The target was a type II toxin-antitoxin system HicB family antitoxin from Leptolyngbyaceae, possibly a single domain of it.

Target sequence: MTDTNYLPTSIRLAHRGYEASAVVDPTDGYLQGMVEGLEQDLLSFDGDDIAELAANFKTAVDEYLEDCAERGVEAEKPKISAPA

Starting minibinder sequence: MRAKIYSRDYEAFLKALEEVREKLKDFEGVSIKVEDLSGKRFMAEITAKRKYRKLFIRRLLEILRKERGVSVIIRASR

This is the structural model for those sequences.
């Protein structure tokens, strides 16, 4: 099996208080993104271009918050960078 | 602990679901429920014991790196 070597990007996405970064497959431009700052929960999404990635990011955050509300739990808040 | 896998691509969803079943078949107390959501999205909800948290997340991320067109939400703390 051949693993894809993803490269970092400068893409930053923000929606409803959540931020995400993405990596790119340099062979075809495929993007994979993940919400930053969460320790317990994980939100992952992808896209064939930036527009699709951003739409899937928005959907992932919306679905996460809706699920938390339906279950009566507080959504995890991202941790802001705070290294000493 | 729960994970939800979403996709609008039925073929990608089925491939991801097959890999989930294979990679998690040796875990005890794992359940998988599949739903066809309105708006032509497919969702699989995977429930697992919290003691498998690290391995569960690692296995799901391995699937995501191989299968395009899927999104994953994991709620491990609640």
């Amino acid at each position: 099996m051949t693993d894809t070597n993803y490269l970092p990007t400068s893409i930053r996405l923000a929606h409803r208080g959540y931020e995400a970064s993405a990596v790119v497959d340099p062979t075809d431009g495929y993007l994979q993104g993940m919400v930053e700052g969460l320790e317990q929960d994980l939100l992952s999404f992808d896209g064939d271009d930036i527009a699709e990635l951003a739409a899937n990011f928005k959907t992932a955050v919306d679905e996460y918050l809706e699920d938390c509300a339906e279950r009566g739990v507080e959504a995890e808040k991202p941790k802001i960078s705070a290294p000493a | 602990m729960r994970a939800k896998i979403y996709s609008r691509d039925y073929e990608a969803f089925l491939k991801a679901l097959e890999e989930v079943r294979e990679k998690l078949k040796d875990f005890e107390g794992v359940s998988i429920k599949v739903e066809d959501l309105s708006g032509k999205r497919f969702m699989a909800e995977i429930t697992a014991k919290r003691k498998y948290r690290k391995l569960f997340i690692r296995r799901l991320l391995e699937i995501l790196r191989k299968e395009r067109g899927v999104s994953v939400i994991i709620r491990a703390s609640r």

All structures and binding effects described here were predicted by computation, not measured in a laboratory.

## Step 1: Lys4Glu/Arg50His/Glu67Arg

With the starting design as the parent sequence, Lys4Glu/Arg50His/Glu67Arg lowered predicted affinity. Lys4, on the binder's first strand, had formed a salt bridge with target Asp67, while binder loop residues Arg50 and Glu67 made little or no contact. The variant could not be placed reliably on the target. Putting a negative charge opposite Asp67 was a plausible cause, although the three substitutions were not separated.

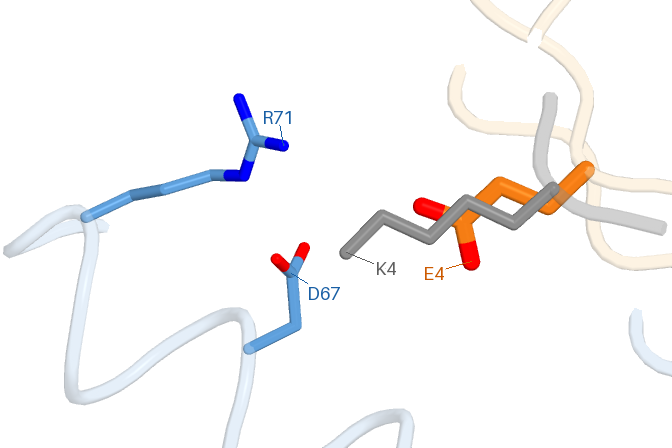
Lys4Glu near target Asp67 and Arg71, with the old side chain in gray, the new one in orange and target residues in blue. The close-ups each come from a single predicted structure, whose polar contacts are dashed; the description keeps to bonds found in a majority of the models.

## Step 2: Val70Ile

Against the parent sequence, Val70Ile was predicted to give a better binder. In the loop leading into the binder's fourth strand, valine had only grazed target Asp46; isoleucine grazed Phe45 as well. Its extra methyl group may have improved local packing, but such faint contacts explained little. Ile70 was carried forward.

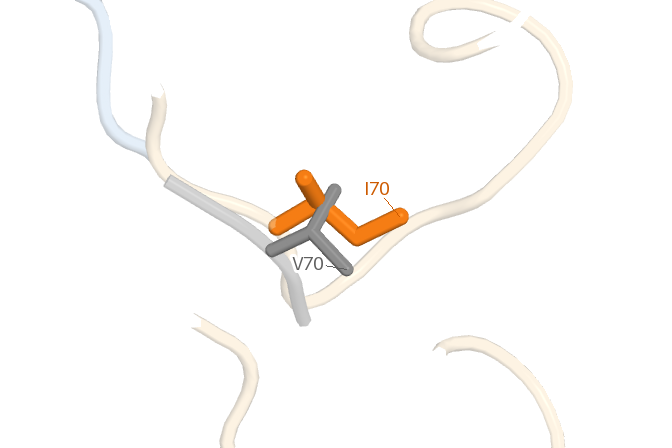
Val70Ile, with no target residue close enough to be drawn.

## Step 3: Ile70Arg

My read on Ile70Arg was a probable large loss in predicted affinity. The light contacts with target Phe45 and Asp46 gave way to a model with no dependable binding position. Arginine might have seemed a natural partner for Asp46, but the result suggested that this loop position suited a compact hydrophobic side chain better than a long, charged one.

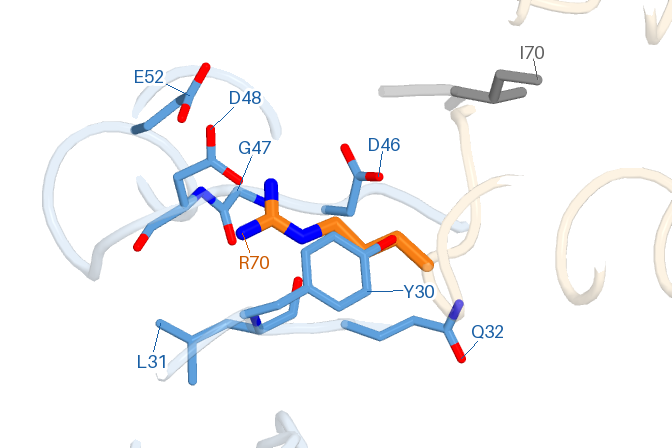
Ile70Arg laid onto the earlier design's pose, near target Tyr30, Gln32, Asp46, Asp48 and Glu52.

## Step 4: Arg8Glu/Gly69Ala/Ala76Leu

This step examined Arg8Glu/Gly69Ala/Ala76Leu, which greatly diminished predicted binding. All three positions lay in binder loops. Arg8 had brushed target Glu52 and Asn56, while the backbones of Gly69 and Ala76 had hydrogen-bonded to target Asp46 and Asp41, respectively. No trustworthy complex emerged. Larger side chains may have disturbed those backbone bonds, or Glu8 may have been repelled by Glu52.

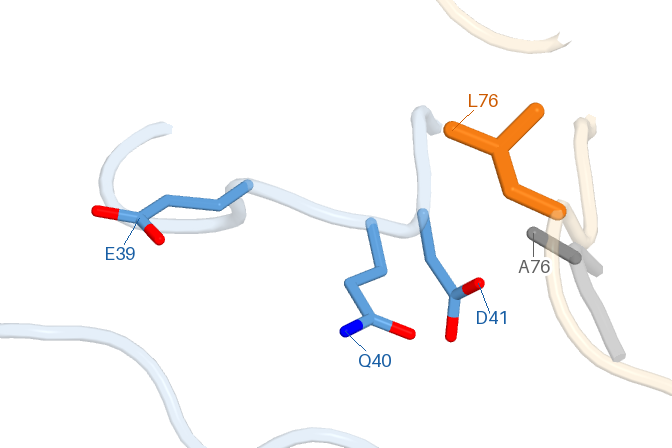
Ala76Leu beside target Glu39, Gln40 and Asp41.

## Step 5: Arg2Lys/Arg8Tyr

Relative to the parent sequence, Arg2Lys/Arg8Tyr lowered predicted affinity. On the binder's first strand, Lys2 lay against target Arg71 as arginine had, still pairing like charges. Binder Tyr8 brushed target Asn56 but no longer Glu52, and the backbone of binder Gly69 gained a hydrogen bond to target Tyr30. These small differences did not account for the decline.

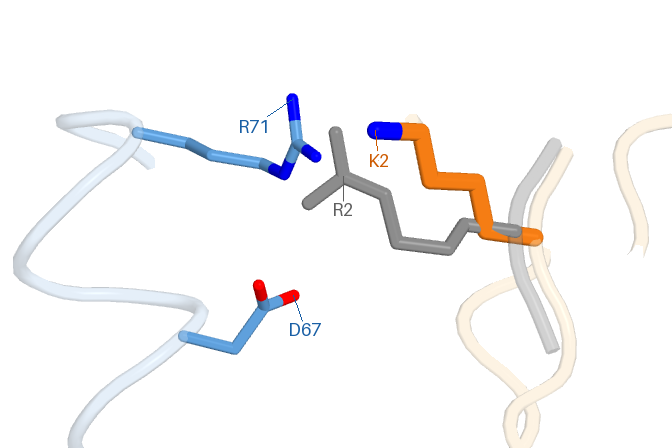
Arg2Lys near target Asp67 and Arg71.

## Step 6: Ile74Tyr/Arg75Trp/Ala76Thr

Ile74Tyr/Arg75Trp/Ala76Thr was predicted to leave a poorer binder than the parent sequence. On the binder's fourth strand, Tyr74 kept the backbone pairing and packing with target Leu42 and also reached Asp41. Trp75 lay against target Tyr64 and Asp67, giving up arginine's salt bridge to Asp67 and its contact with Cys68. In the following loop, Thr76 added hydrogen bonds to target Gln40 and Asp41.

Elsewhere, binder Lys4 lost its salt bridge to target Asp67, and binder Ile73 lost contact with target Leu43. Three larger residues in a row may have gained local contacts at the expense of the overall fit.

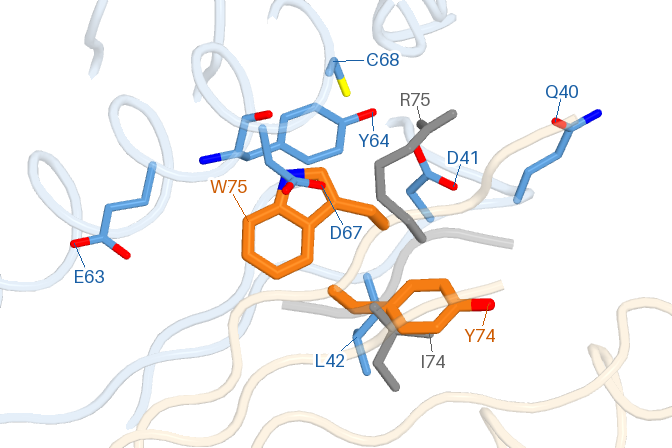
Arg75Trp and Ile74Tyr among target Asp41, Leu42, Tyr64 and Asp67.

## Step 7: Arg8Ser/Glu19Arg/Arg75His

I read Arg8Ser/Glu19Arg/Arg75His as a likely steep fall in predicted affinity. Binder Arg8 had been marginal to the interface, and Glu19, in the first helix, had no lasting target contact. Binder Arg75, however, had rested on target Tyr64 and Cys68 and formed a salt bridge with Asp67. The variant's placement was uncertain. Histidine, shorter and mostly uncharged, may have replaced neither interaction well, though it was not tested alone.

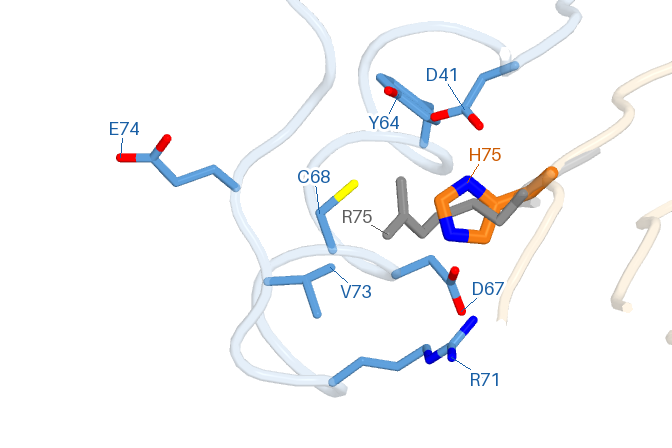
Arg75His laid onto the earlier design's pose, near target Tyr64, Asp67, Cys68 and Arg71.

## Step 8: Arg53Lys/Ala76Asp

Next came Arg53Lys/Ala76Asp, which left predicted binding essentially unaffected. In the binder's second helix, Lys53 lost the hydrogen bond arginine had made to target Gln40. Binder Asp76 kept the backbone bond to target Asp41 and added packing against Gln40, while binder Gly69 gained a backbone bond to target Tyr30. Gains and losses may have cancelled, and the parent sequence was retained.

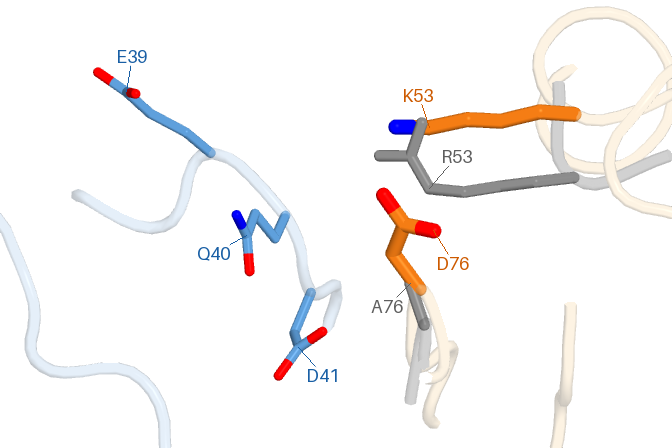
Ala76Asp and Arg53Lys near target Glu39, Gln40 and Asp41.

## Step 9: Ile73Leu

With the parent sequence as the baseline, Ile73Leu reduced predicted affinity. From the binder's fourth strand, isoleucine had packed against target Leu43 on a strand and Ala60, Glu63 and Tyr64 on a helix. Leucine retained only Leu43 and Tyr64, and binder Ser71 lost contact with target Phe45. Because the two side chains are isomers, shape probably mattered: isoleucine branches nearer the backbone, which favors strands and apparently fitted this site better.

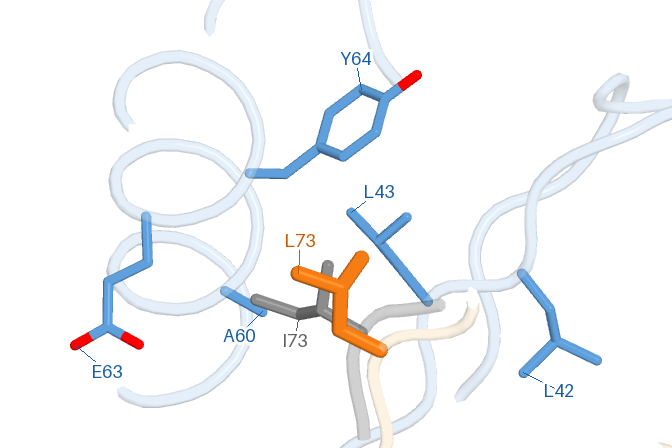
Ile73Leu among target Leu42, Leu43, Ala60, Glu63 and Tyr64.

## Step 10: Arg2Lys

On its own, Arg2Lys was predicted to make the parent sequence a poorer binder. Both side chains lay against target Arg71, close to its like charge, so the contacts offered no clear explanation. Arginine's flat guanidinium group can stack on another arginine, which lysine may have failed to mimic. This substitution could have been enough to explain the decline in step 5.

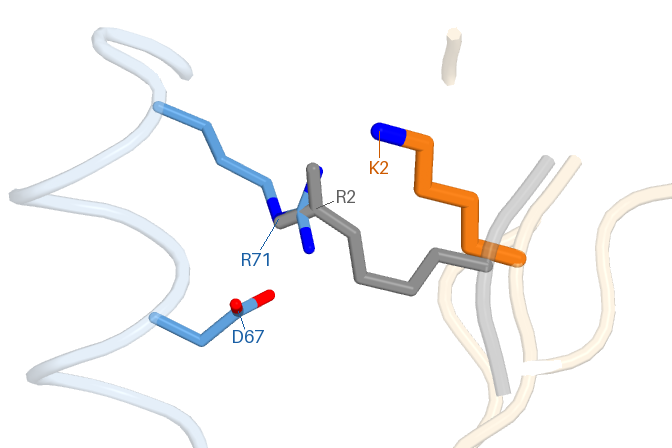
Arg2Lys beside target Asp67 and Arg71.

## Step 11: Arg75Tyr/Ala76Gly

My reading of Arg75Tyr/Ala76Gly was a probable gain in predicted affinity. Binder Tyr75 packed against target Tyr64 and Asp67, surrendering the salt bridge but also removing a positive charge near target Arg71. Binder Gly76 kept the backbone bond to target Asp41 and added one to the backbone of Gln40. Binder Tyr6 moved from target Glu63 to Ala60, packing there and hydrogen-bonding to its backbone.

Glycine's flexibility may have let the backbone pairing extend. Tryptophan had touched the same residues as Tyr75 in step 6, so aromatic packing alone did not guarantee a gain. Both substitutions were carried forward, with the credit undivided.

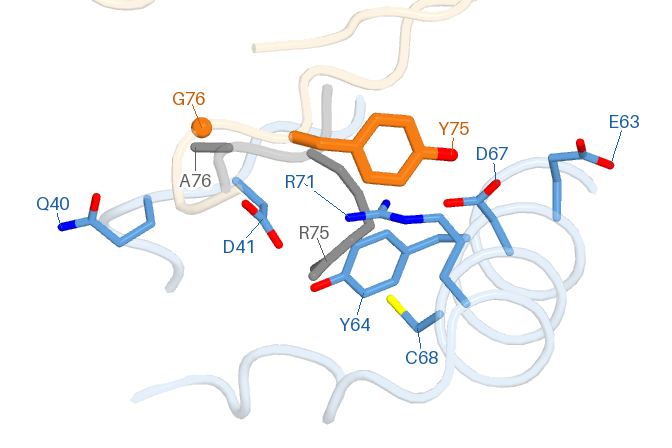
Arg75Tyr and Ala76Gly near target Gln40, Asp41, Tyr64, Asp67 and Arg71.

## Step 12: Arg2Pro/Tyr75Arg

Here Arg2Pro/Tyr75Arg was examined, and modelled binding was sharply diminished. Binder Pro2 still touched target Arg71 but lost the salt bridge to Asp67 that Arg2 made in this parent sequence. Binder Arg75 regained its own bridge to Asp67 and touched target Asp41, Tyr64, Arg71 and Val73, bringing back the like-charge pairing with Arg71. Binder Tyr6 left target Ala60, and binder Leu64 lost a backbone bond to target Gln32. Earlier parent sequences had tolerated Arg75, so proline, a poor strand residue, may have added to the cost of the reversal.

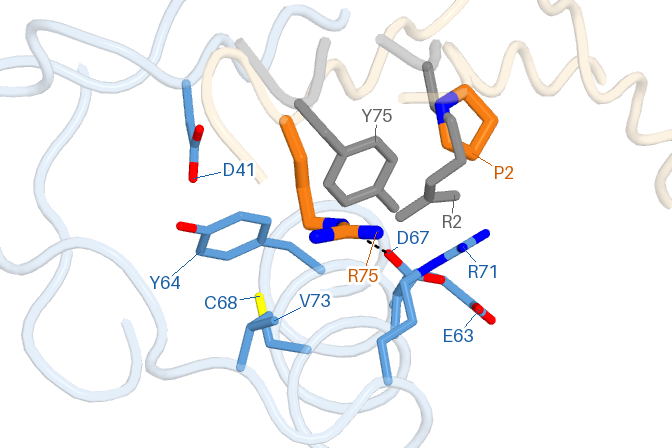
Tyr75Arg and Arg2Pro near target Asp41, Tyr64, Asp67, Arg71 and Val73.

## Step 13: Ser71Asn

Compared with the parent sequence, Ser71Asn lowered predicted affinity. On the binder's fourth strand, asparagine kept serine's packing against target Phe45 and also reached Asn56. Binder Arg8 gained a salt bridge to target Glu52, while binder Tyr6 traded its packing and hydrogen bond at target Ala60 for similar contacts with Glu63. The new contacts brought no net benefit, for reasons that remained unclear.

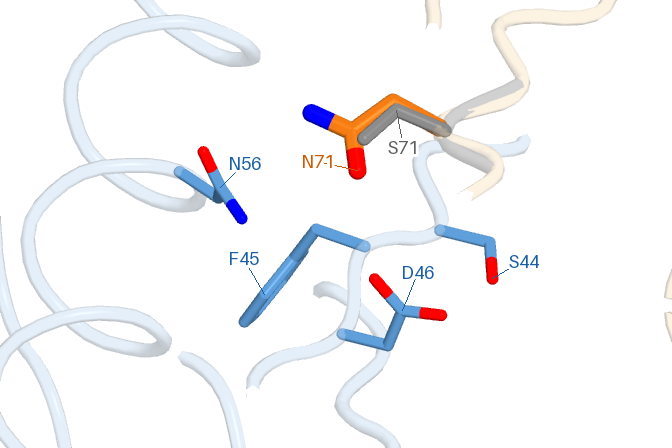
Ser71Asn near target Ser44, Phe45, Asp46 and Asn56.

## Step 14: Arg8Asn/Ser77Gln

Against the parent sequence, Arg8Asn/Ser77Gln was predicted to yield a much poorer binder. Binder Arg8 had hydrogen-bonded to target Asn56, and Ser77, in the binder's tail, had packed on target Gln40 and made a backbone bond to Asp41. Neither replacement held a steady contact. The binder shifted on the target, with its Tyr6 leaving Ala60 and its Ile70 losing a backbone bond to Asp46. Releasing separate attachment points together may have allowed that movement.

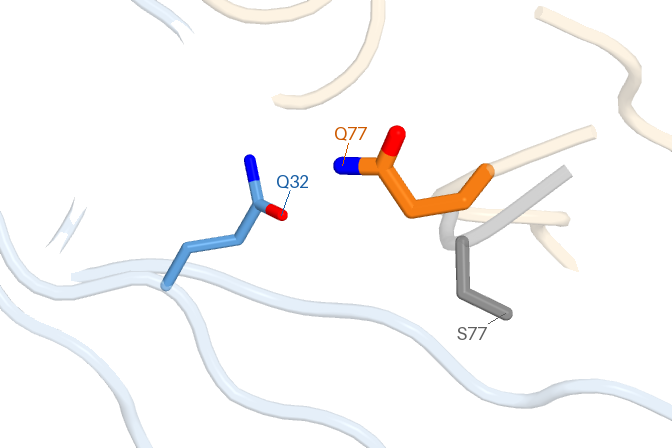
Ser77Gln with target Gln32, the old binder laid onto the new pose.

## Step 15: Leu64Ile/Ser71Asn/Arg78Gln

I took Leu64Ile/Ser71Asn/Arg78Gln as a probable large gain in predicted affinity. In the binder's second helix, Ile64 packed on target Ser44, replacing Leu64's backbone bond to Gln32. Binder Asn71 stayed against target Phe45 and hydrogen-bonded to the backbone of Asn56. At the binder's C-terminus, Gln78 kept the packing on target Val73 and exchanged a salt bridge with Asp41 for a hydrogen bond to Arg71, a natural partner for a neutral amide. Binder Tyr6 returned from target Ala60 to Glu63.

Since Ser71Asn alone had been unfavorable, the gain presumably came from the other substitutions or from the combination. All three were carried forward.

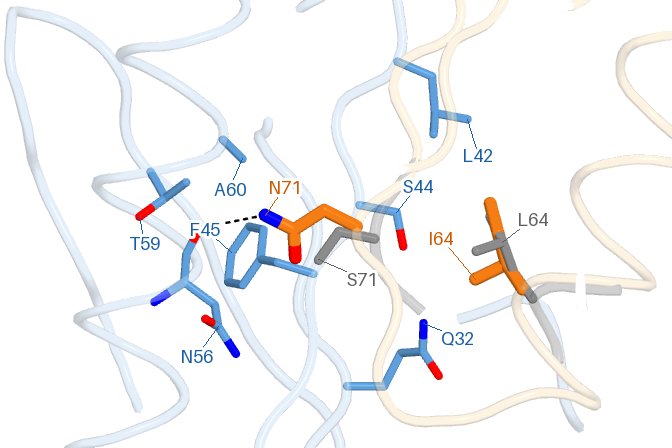
Ser71Asn and Leu64Ile near target Gln32, Ser44, Phe45 and Asn56.

## Step 16: Glu28Asp/Ser77Asn

The pair examined here, Glu28Asp/Ser77Asn, left predicted binding about the same. Binder loop position 28 had no steady target contact with either residue. Binder Ser77 had packed on target Gln40 and hydrogen-bonded to Asp41 through both backbone and side chain, whereas asparagine merely skimmed them. Those contacts therefore seemed dispensable in this setting. The parent sequence stayed in place.

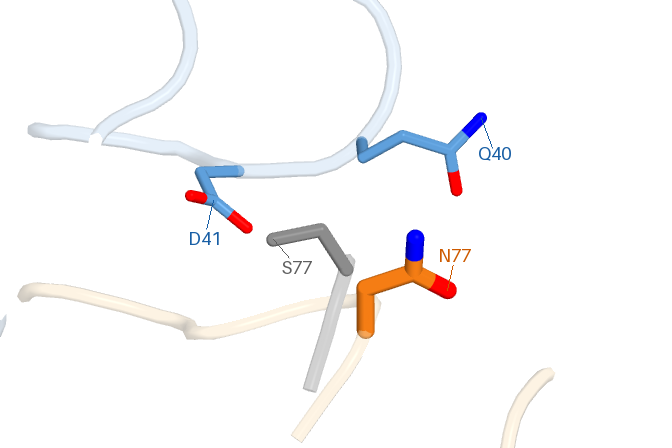
Ser77Asn beside target Gln40 and Asp41.

## Step 17: Val30Leu/Ser77Asn

From the same baseline, Val30Leu/Ser77Asn greatly lowered predicted affinity. Binder loop position 30 stayed clear of the target, and Asn77 lost serine's contacts with target Gln40 and Asp41. Binder Ile64 left target Ser44, which binder Val72 now packed against, and binder Gly69 lost its bond to target Tyr30. Because Ser77Asn had been tolerated in step 16, suspicion fell on Val30Leu, perhaps acting through the binder's own fold.

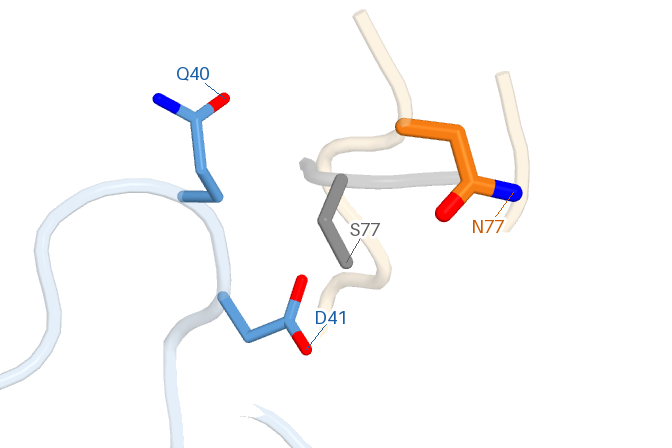
Ser77Asn near target Gln40 and Asp41.

## Step 18: Tyr6Leu/Arg53Gln/Gly69Leu

Tyr6Leu/Arg53Gln/Gly69Leu was expected to bind less well than the parent sequence. On the binder's first strand, Leu6 still packed on target Glu63. Binder Gln53 lost the hydrogen bond to target Gln40, and binder Leu69 kept the backbone bond to target Asp46 but not to Tyr30. New contacts from binder Lys4 to target Glu63, including a salt bridge, and from the binder Ile64 backbone to target Gln32 apparently did not compensate. No single substitution could be blamed.

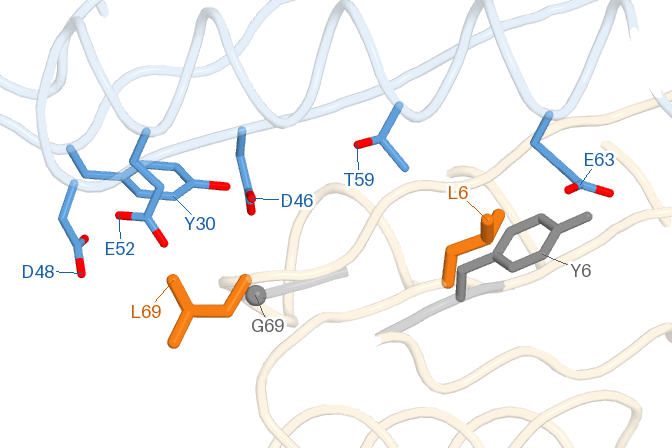
Gly69Leu and Tyr6Leu near target Tyr30, Asp46, Thr59 and Glu63.

## Step 19: Lys4Leu/Lys25Arg/Val30Leu

My read on Lys4Leu/Lys25Arg/Val30Leu was a likely large loss in predicted affinity. Binder Leu4 touched target Asp67 but could not form lysine's salt bridge, and binder Ser77 lost its hydrogen bonds to target Asp41. Binder loop positions 25 and 30 made no steady target contact before or after. The missing charge pair and an indirect effect of Val30Leu were both plausible causes.

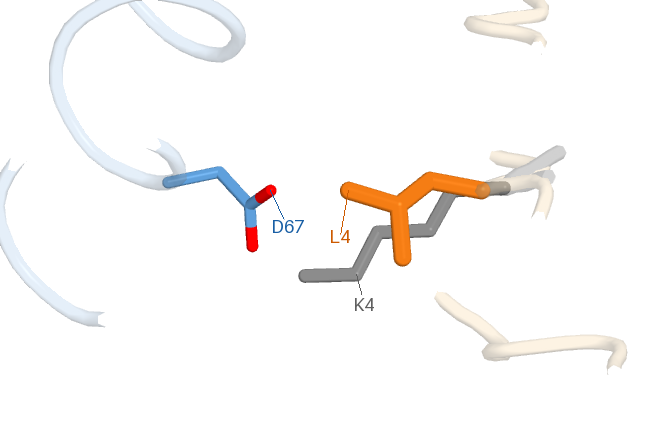
Lys4Leu beside target Asp67.

## What the predictions favored

The best design came from step 15 and carried Leu64Ile/Val70Ile/Ser71Asn/Arg75Tyr/Ala76Gly/Arg78Gln. It was predicted to bind far better than the starting design, with a confidently modelled interface.

Final sequence: MRAKIYSRDYEAFLKALEEVREKLKDFEGVSIKVEDLSGKRFMAEITAKRKYRKLFIRRLLEIIRKERGINVIIYGSQ

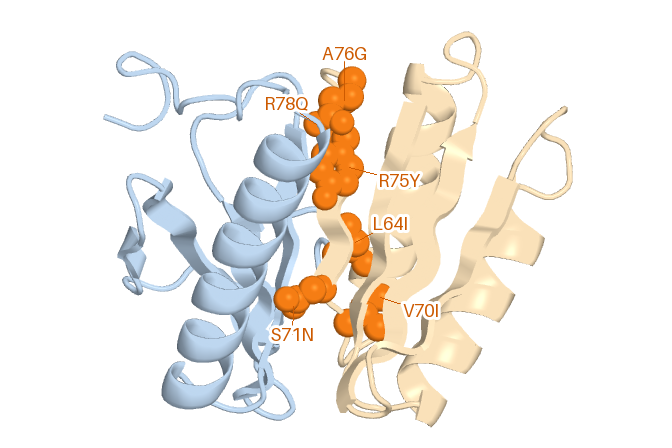
The whole final complex, with the target in pale blue, the binder in pale orange and side chains that differ from the start as orange spheres.

The predictions favored a binder strand paired along the target's own, with binder Val72, Ile74 and Gly76 bonded backbone to backbone with target Ser44, Leu42 and Gln40. Isoleucine was preferred at binder position 73, against target Leu43, Glu63 and Tyr64, and at position 70 just before the strand. Tyr75 against target Tyr64 was favored together with Gly76, and Ile64, Asn71 and Gln78 were favored as a set.

Around that strand, the best design met the target's acidic residues with positive side chains: binder Arg2 and Lys4 at Asp67, Arg41 at Glu63, and Arg68 at Asp25 and Asp28, although the last two binder positions were never varied.

The predictions argued directly against binder Arg70, Leu73, Lys2 and an unaccompanied Asn71. On weaker evidence from combined substitutions, they also discouraged removing the positive charge at binder position 4, replacing Arg8, enlarging Gly69, crowding positions 74 to 76 with bulky residues, and placing leucine at position 30, even though it lay outside the interface.